A lone tryptophan sits at one edge of the binding site on the Pseudomonas flagellar protein FliT, beside a helical surface that mixes hydrophobic and charged side chains. The starting design, a 63-residue minibinder, lays its first helix along this surface, with its second helix alongside.

Target sequence: MSALHQIAHTCHALNEALEARDWVTIGQLDLGCRALVDEALVADQEDATALKANLEALMAVYRQLIDVASDERQSLVAEMSNINQAKQATKVYHLFS

Starting binder: MSIKEILTELVFIFSFYAVLIKILLKLIPDDDEEKRKELEEMAKQVKEEGEDVEKLLEEIEEN

Each trial edits the best binder so far, called the incumbent. All structures and outcomes here are computed predictions, untested in the lab.

Q: What does Asn63Gln do at the binder's tail, where the asparagine has no lasting contact with the target?

A: Predicted affinity is about the same, and the starting design remains the incumbent. Gln63 finds no steady partner either, so a longer amide probably matters little this far from the target.

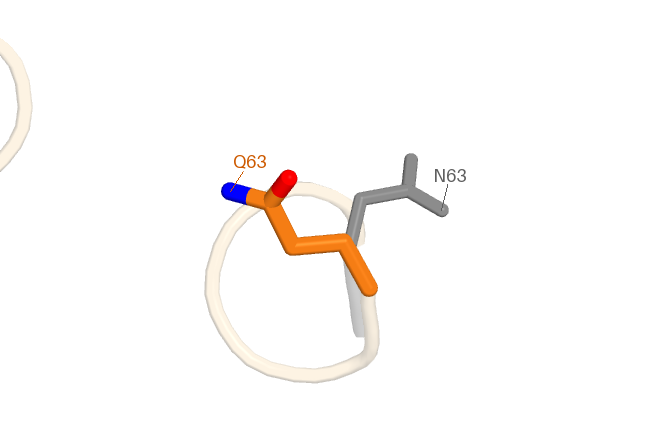
Asn63Gln, with the old side chain gray and the new one orange; target residues, blue in close-ups, are too distant to appear here. Each close-up shows one of several predicted models, with close polar atoms joined by dashes; the discussion ignores those that don't recur across predictions.

Q: Binder Ile21, on the first helix, only grazes target Met59. How does Ile21Leu fare?

A: The two designs are about level by the score, so the edit is dropped. Leu21 does settle against target Met59, but this extra contact apparently adds little.

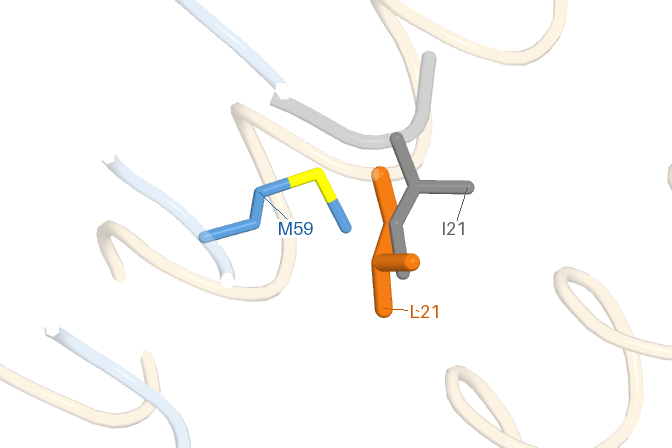
Ile21Leu beside target Met59.

Q: Binder Leu27 ends the first helix against target Leu51, while Glu49 on the binder's second helix forms a salt bridge with target Arg63. What follows from Leu27Ile with Glu49Gln?

A: Predicted affinity decreases, and the incumbent stays. The variant cannot be placed reliably on the target, so its contacts are unknown. Either branching close to the backbone at position 27 or the lost charge at 49 could be responsible.

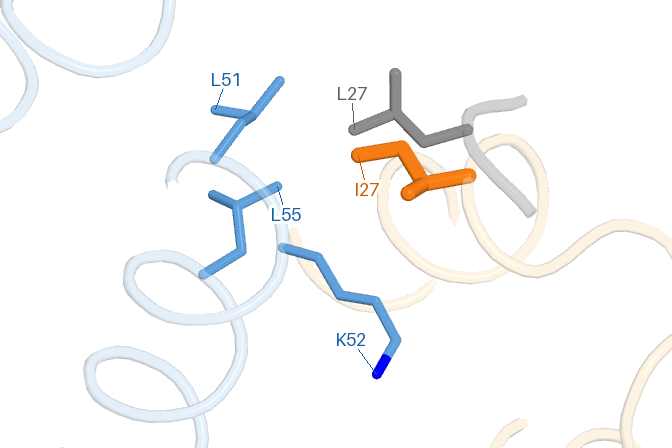
Leu27Ile with target Leu51, Lys52 and Leu55.

Q: Phe16, midway along the binder's first helix, nestles among target Cys33, Arg34, Val37 and Tyr62. What if Phe16Leu comes with Glu49Asp, which shortens the acid paired with target Arg63?

A: The pair is inferior by the score and is discarded. No trustworthy bound arrangement emerges. Leucine may underfill the ring's space, or aspartate may fall short of its partner, but the trial cannot separate these possibilities.

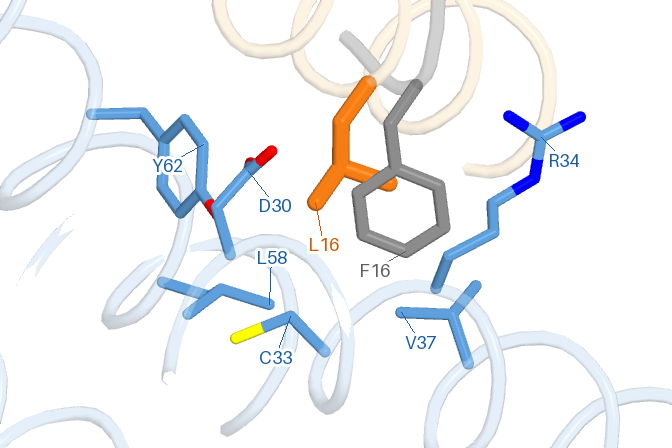
Phe16Leu among target Asp30, Cys33, Arg34, Val37, Leu58 and Tyr62.

Q: Binder Leu24, on the first helix, rests against target Lys52, Glu56 and Met59, while Gln45 on the binder's second helix has no regular partner. What comes of Leu24Phe plus Gln45Arg?

A: The modelled interface improves, and both edits enter the incumbent. Phe24 keeps the same neighbours with a broader surface, and Arg45 makes a salt bridge to target Asp67. Fuller packing, the new charge pair or both may explain the gain, which comes even though binder Glu49 loses its bridge to target Arg63.

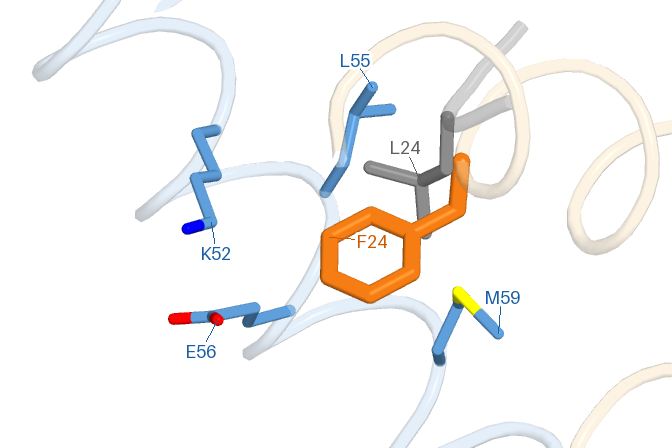
Leu24Phe against target Lys52, Leu55, Glu56 and Met59.

Q: On the binder's first helix, Ile3 touches target Leu76, Glu79 and Met80, and the backbone of binder Phe12 hydrogen-bonds to target Arg34. Where do Ile3Gln and Phe12Trp lead?

A: Predicted affinity holds roughly steady, and neither edit is kept. Gln3 still touches target Leu76 and hydrogen-bonds to Glu79, but leaves Met80. Trp12 retains the backbone bond and also leans on target Arg34. The gains may simply offset the lost hydrophobic packing.

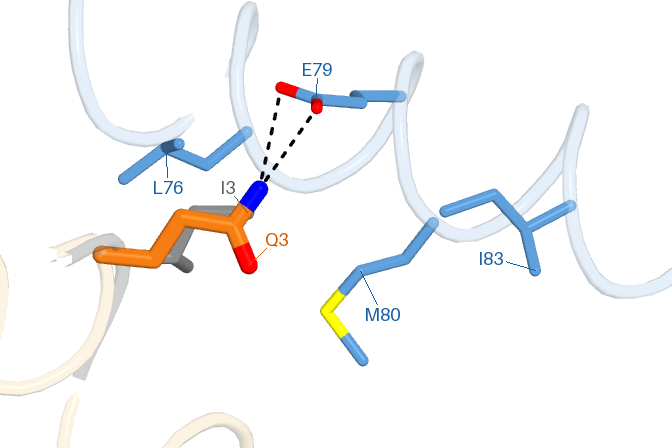
Ile3Gln near target Leu76, Glu79, Met80 and Ile83.

Q: Val11 lies on the binder's first helix without consistently reaching the target. What is the effect of Val11Ile?

A: By the score it is essentially a tie, so the incumbent stands. Ile11 does not engage the target either, which probably leaves its extra carbon with nothing to contribute.

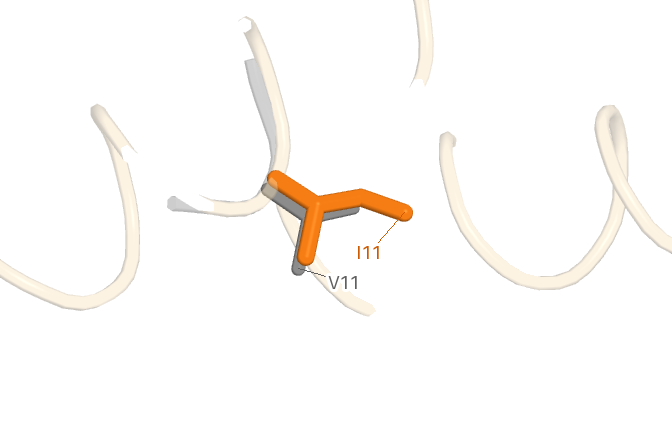
Val11Ile, with no target residue near enough to draw.

Q: Binder Leu20 sits against target Val37, Leu58 and Tyr62. A turn away, binder Phe24 meets target Lys52, Glu56 and Met59. What happens with Leu20Arg and Phe24Arg?

A: Predicted affinity decreases sharply, and both edits are rejected. There is no dependable model of the bound variant. A likely cost is burying a charge among the hydrophobic neighbours of position 20, though losing the ring at 24 may also matter.

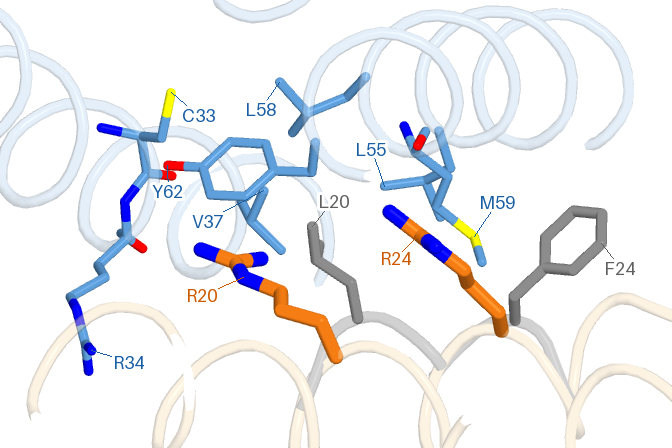
Leu20Arg and Phe24Arg laid onto the earlier design's pose, with target Cys33, Arg34, Val37, Leu55, Leu58, Met59 and Tyr62.

Q: Leu10, within the binder's first helix, contacts target Trp23, Ala69 and Arg73. How does the design respond to Leu10Pro?

A: The modelled interface deteriorates badly, so leucine stays. Of those target partners, Pro10 keeps only Ala69, and binder Met1 also loses hold of target Trp23. Proline lacks the backbone hydrogen that a helix uses for bonding, so it probably strains the helix as well as removing packing.

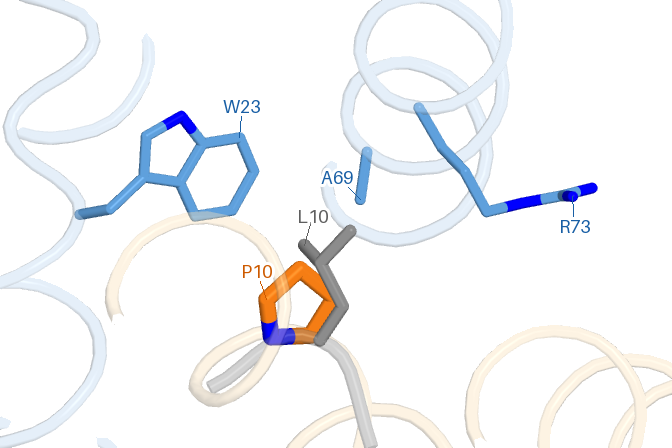
Leu10Pro with target Trp23, Ala69 and Arg73.

Q: Binder Phe12 holds target Arg34 through its backbone, and Ile28, in the loop between the binder's helices, makes no persistent contact. What do Phe12Ala and Ile28Phe bring?

A: This variant is superior by the score and becomes the incumbent. Ala12 preserves the backbone bond, which needs no ring, while Phe28 reaches target Leu51 and Lys52. Nearby, binder Phe24 picks up target Leu55, and binder Asp31 pairs with target Lys52, although it also nears the like charge of target Glu56. The newly engaged loop is a plausible cause, but neither edit is tested alone.

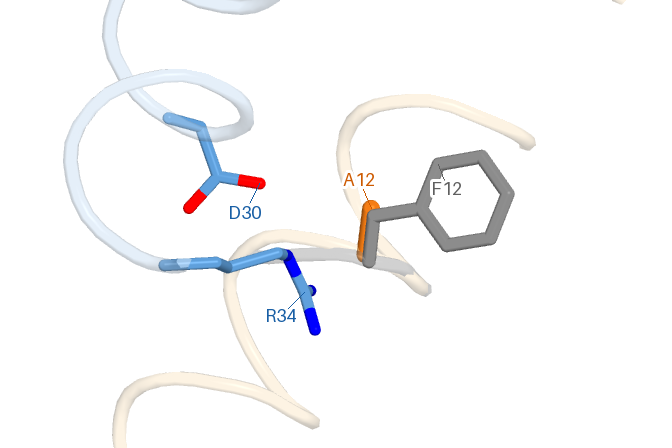
Phe12Ala beside target Asp30 and Arg34.

Q: On the binder's second helix, Val46 touches target Ile66, and binder Glu49 now lies against target Ser70 and Arg73, with a hydrogen bond to the first and a salt bridge to the second. What about Val46Trp with Glu49Tyr?

A: The result is far inferior by the score, leaving the incumbent in place. Trp46 still meets target Ile66, but Tyr49 gives up the polar links and merely brushes target Leu95. Binder Leu10 also parts from target Trp23 and Arg73. The bulky rings may shift how the binder sits, with the lost charge a possible further cost.

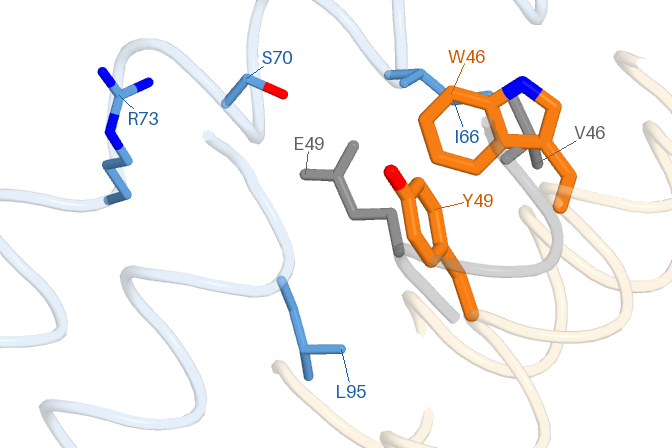
Glu49Tyr and Val46Trp with target Ile66, Ser70, Arg73 and Leu95.

Q: Glu9, on the binder's first helix, lies over target Gly27. What does Glu9Ile change?

A: Predicted affinity increases, and the edit is carried forward. Ile9 covers target Gly27 and also reaches Trp23. Glycine has no side chain to pair with an acid, so a compact hydrophobic residue likely suits this patch beside the tryptophan better. Elsewhere, binder Met1 regains target Val24, and binder Glu38 forms a salt bridge with target Arg63.

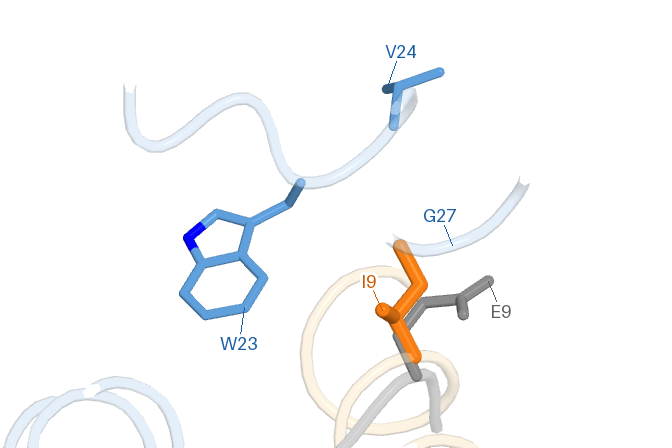
Glu9Ile near target Trp23, Val24 and Gly27.

Q: Tyr17, central to the binder's first helix, spans target Met59, Tyr62, Arg63 and Ile66. How does Tyr17Leu compare?

A: Predicted affinity decreases steeply, and tyrosine is retained. Leu17 keeps target Met59, Tyr62 and Ile66 but misses Arg63, and binder Ile3, Leu10 and Phe14 each shed some packing. Leucine probably cannot fill the space of the long, flat ring, even while touching many of the same neighbours.

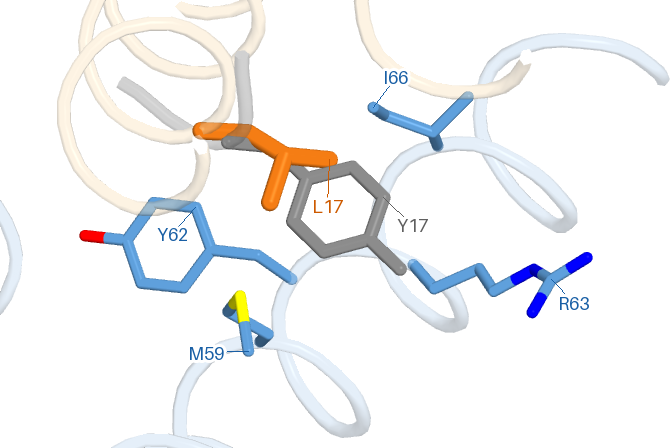
Tyr17Leu among target Met59, Tyr62, Arg63 and Ile66.

Q: Binder Ile9 touches target Trp23 and Gly27, and binder Ala12 offers its backbone to target Arg34. What results from Ile9Tyr with Ala12Val?

A: The modelled interface deteriorates, and the pair is set aside. Tyr9 stays over target Gly27 but trades Trp23 for Val24, while Val12 keeps the backbone bond. Binder Ile13 also slips off target Leu65. Tyrosine may fit the patch less snugly, or valine, which favors helices less than alanine does, may be the cause.

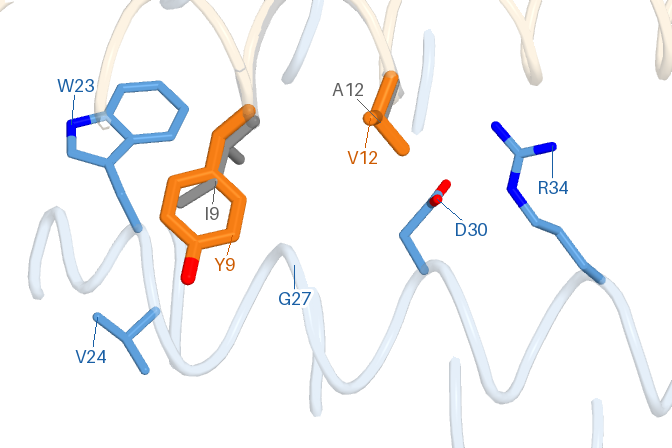
Ile9Tyr and Ala12Val with target Trp23, Val24, Gly27, Asp30 and Arg34.

Q: Val53, on the binder's second helix, leans on target Arg73. How does Val53Thr turn out?

A: By the score it is superior, and it takes over as the incumbent. Thr53 keeps the same contact, while binder Ile13 gains target Asp30 and binder Glu38 loses its bridge to target Arg63. A similarly shaped but more polar side chain may be more comfortable beside arginine, though the contacts do not clearly explain the gain.

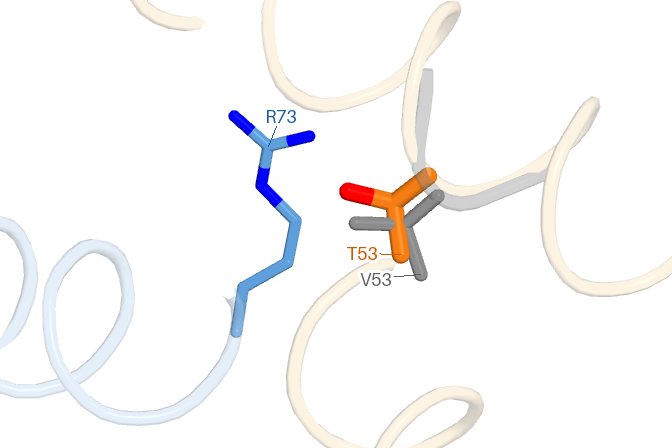
Val53Thr beside target Arg73.

Q: Binder Leu20 is now tucked against target Val37, Leu58 and Met59, and Phe28 in the binder's loop covers target Leu51 and Lys52. What do Leu20Lys and Phe28Met do?

A: The modelled interface deteriorates severely, and neither edit is adopted. Lys20 turns toward target Cys33 and Tyr62, Met28 keeps only target Lys52, and the backbone bond from binder Ala12 to target Arg34 disappears. As with arginine, a charge at position 20 seems ill suited to its oily surroundings, although both trials include a second edit.

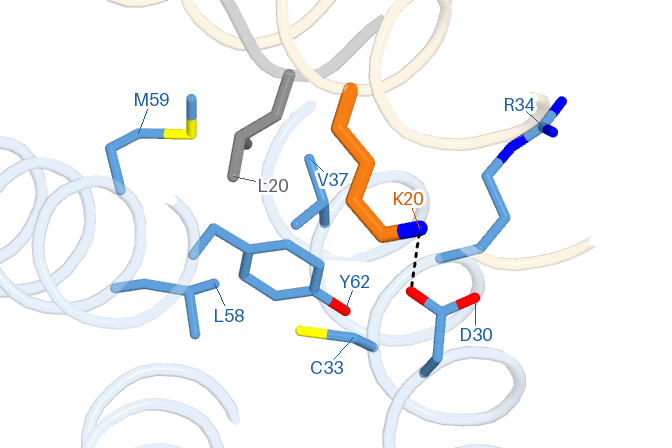
Leu20Lys among target Asp30, Cys33, Arg34, Val37, Leu58, Met59 and Tyr62.

The best design overall carries Glu9Ile, Phe12Ala, Leu24Phe, Ile28Phe, Gln45Arg and Val53Thr. It is far superior to the start by the score, and its interface is predicted with confidence.

Final binder: MSIKEILTILVAIFSFYAVLIKIFLKLFPDDDEEKRKELEEMAKRVKEEGEDTEKLLEEIEEN

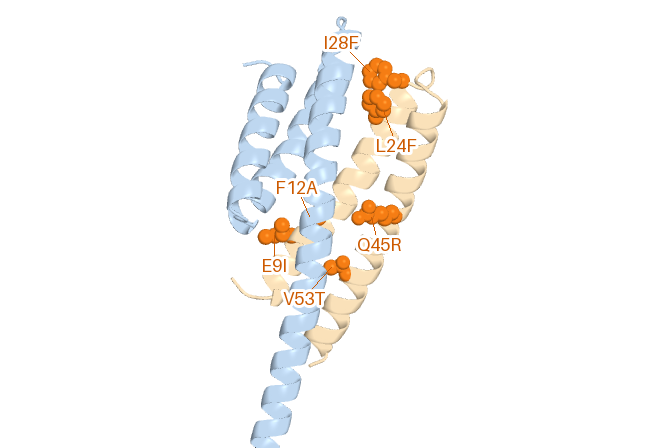
The whole final complex, with the target pale blue, the binder pale orange and side chains that differ from the start as orange spheres.

Against FliT, the predictions favor a long hydrophobic face on an unbroken first helix. Binder Ile9 and Leu10 cover target Trp23, and binder Tyr17 lays its ring across target Met59, Tyr62, Arg63 and Ile66; single edits support each of these choices. Paired edits suggest, less firmly, keeping the binder's aromatic Phe16 and aliphatic Leu20 near target Val37, and placing phenylalanines at binder positions 24 and 28 along the target stretch from Leu51 to Met59. Alanine appears sufficient at position 12, where the backbone makes the bond.

On the binder's second helix, the models favor polar partners for the target's polar rim: Arg45 for target Asp67, Glu49 for target Ser70 and Thr53 beside target Arg73. Conservative swaps at binder positions 11, 21 and 63 make little predicted difference. The predictions argue against proline at 10 and shrinking Tyr17 to leucine and, on the evidence of paired edits, against positive charge at 20 and bulky rings together at 46 and 49.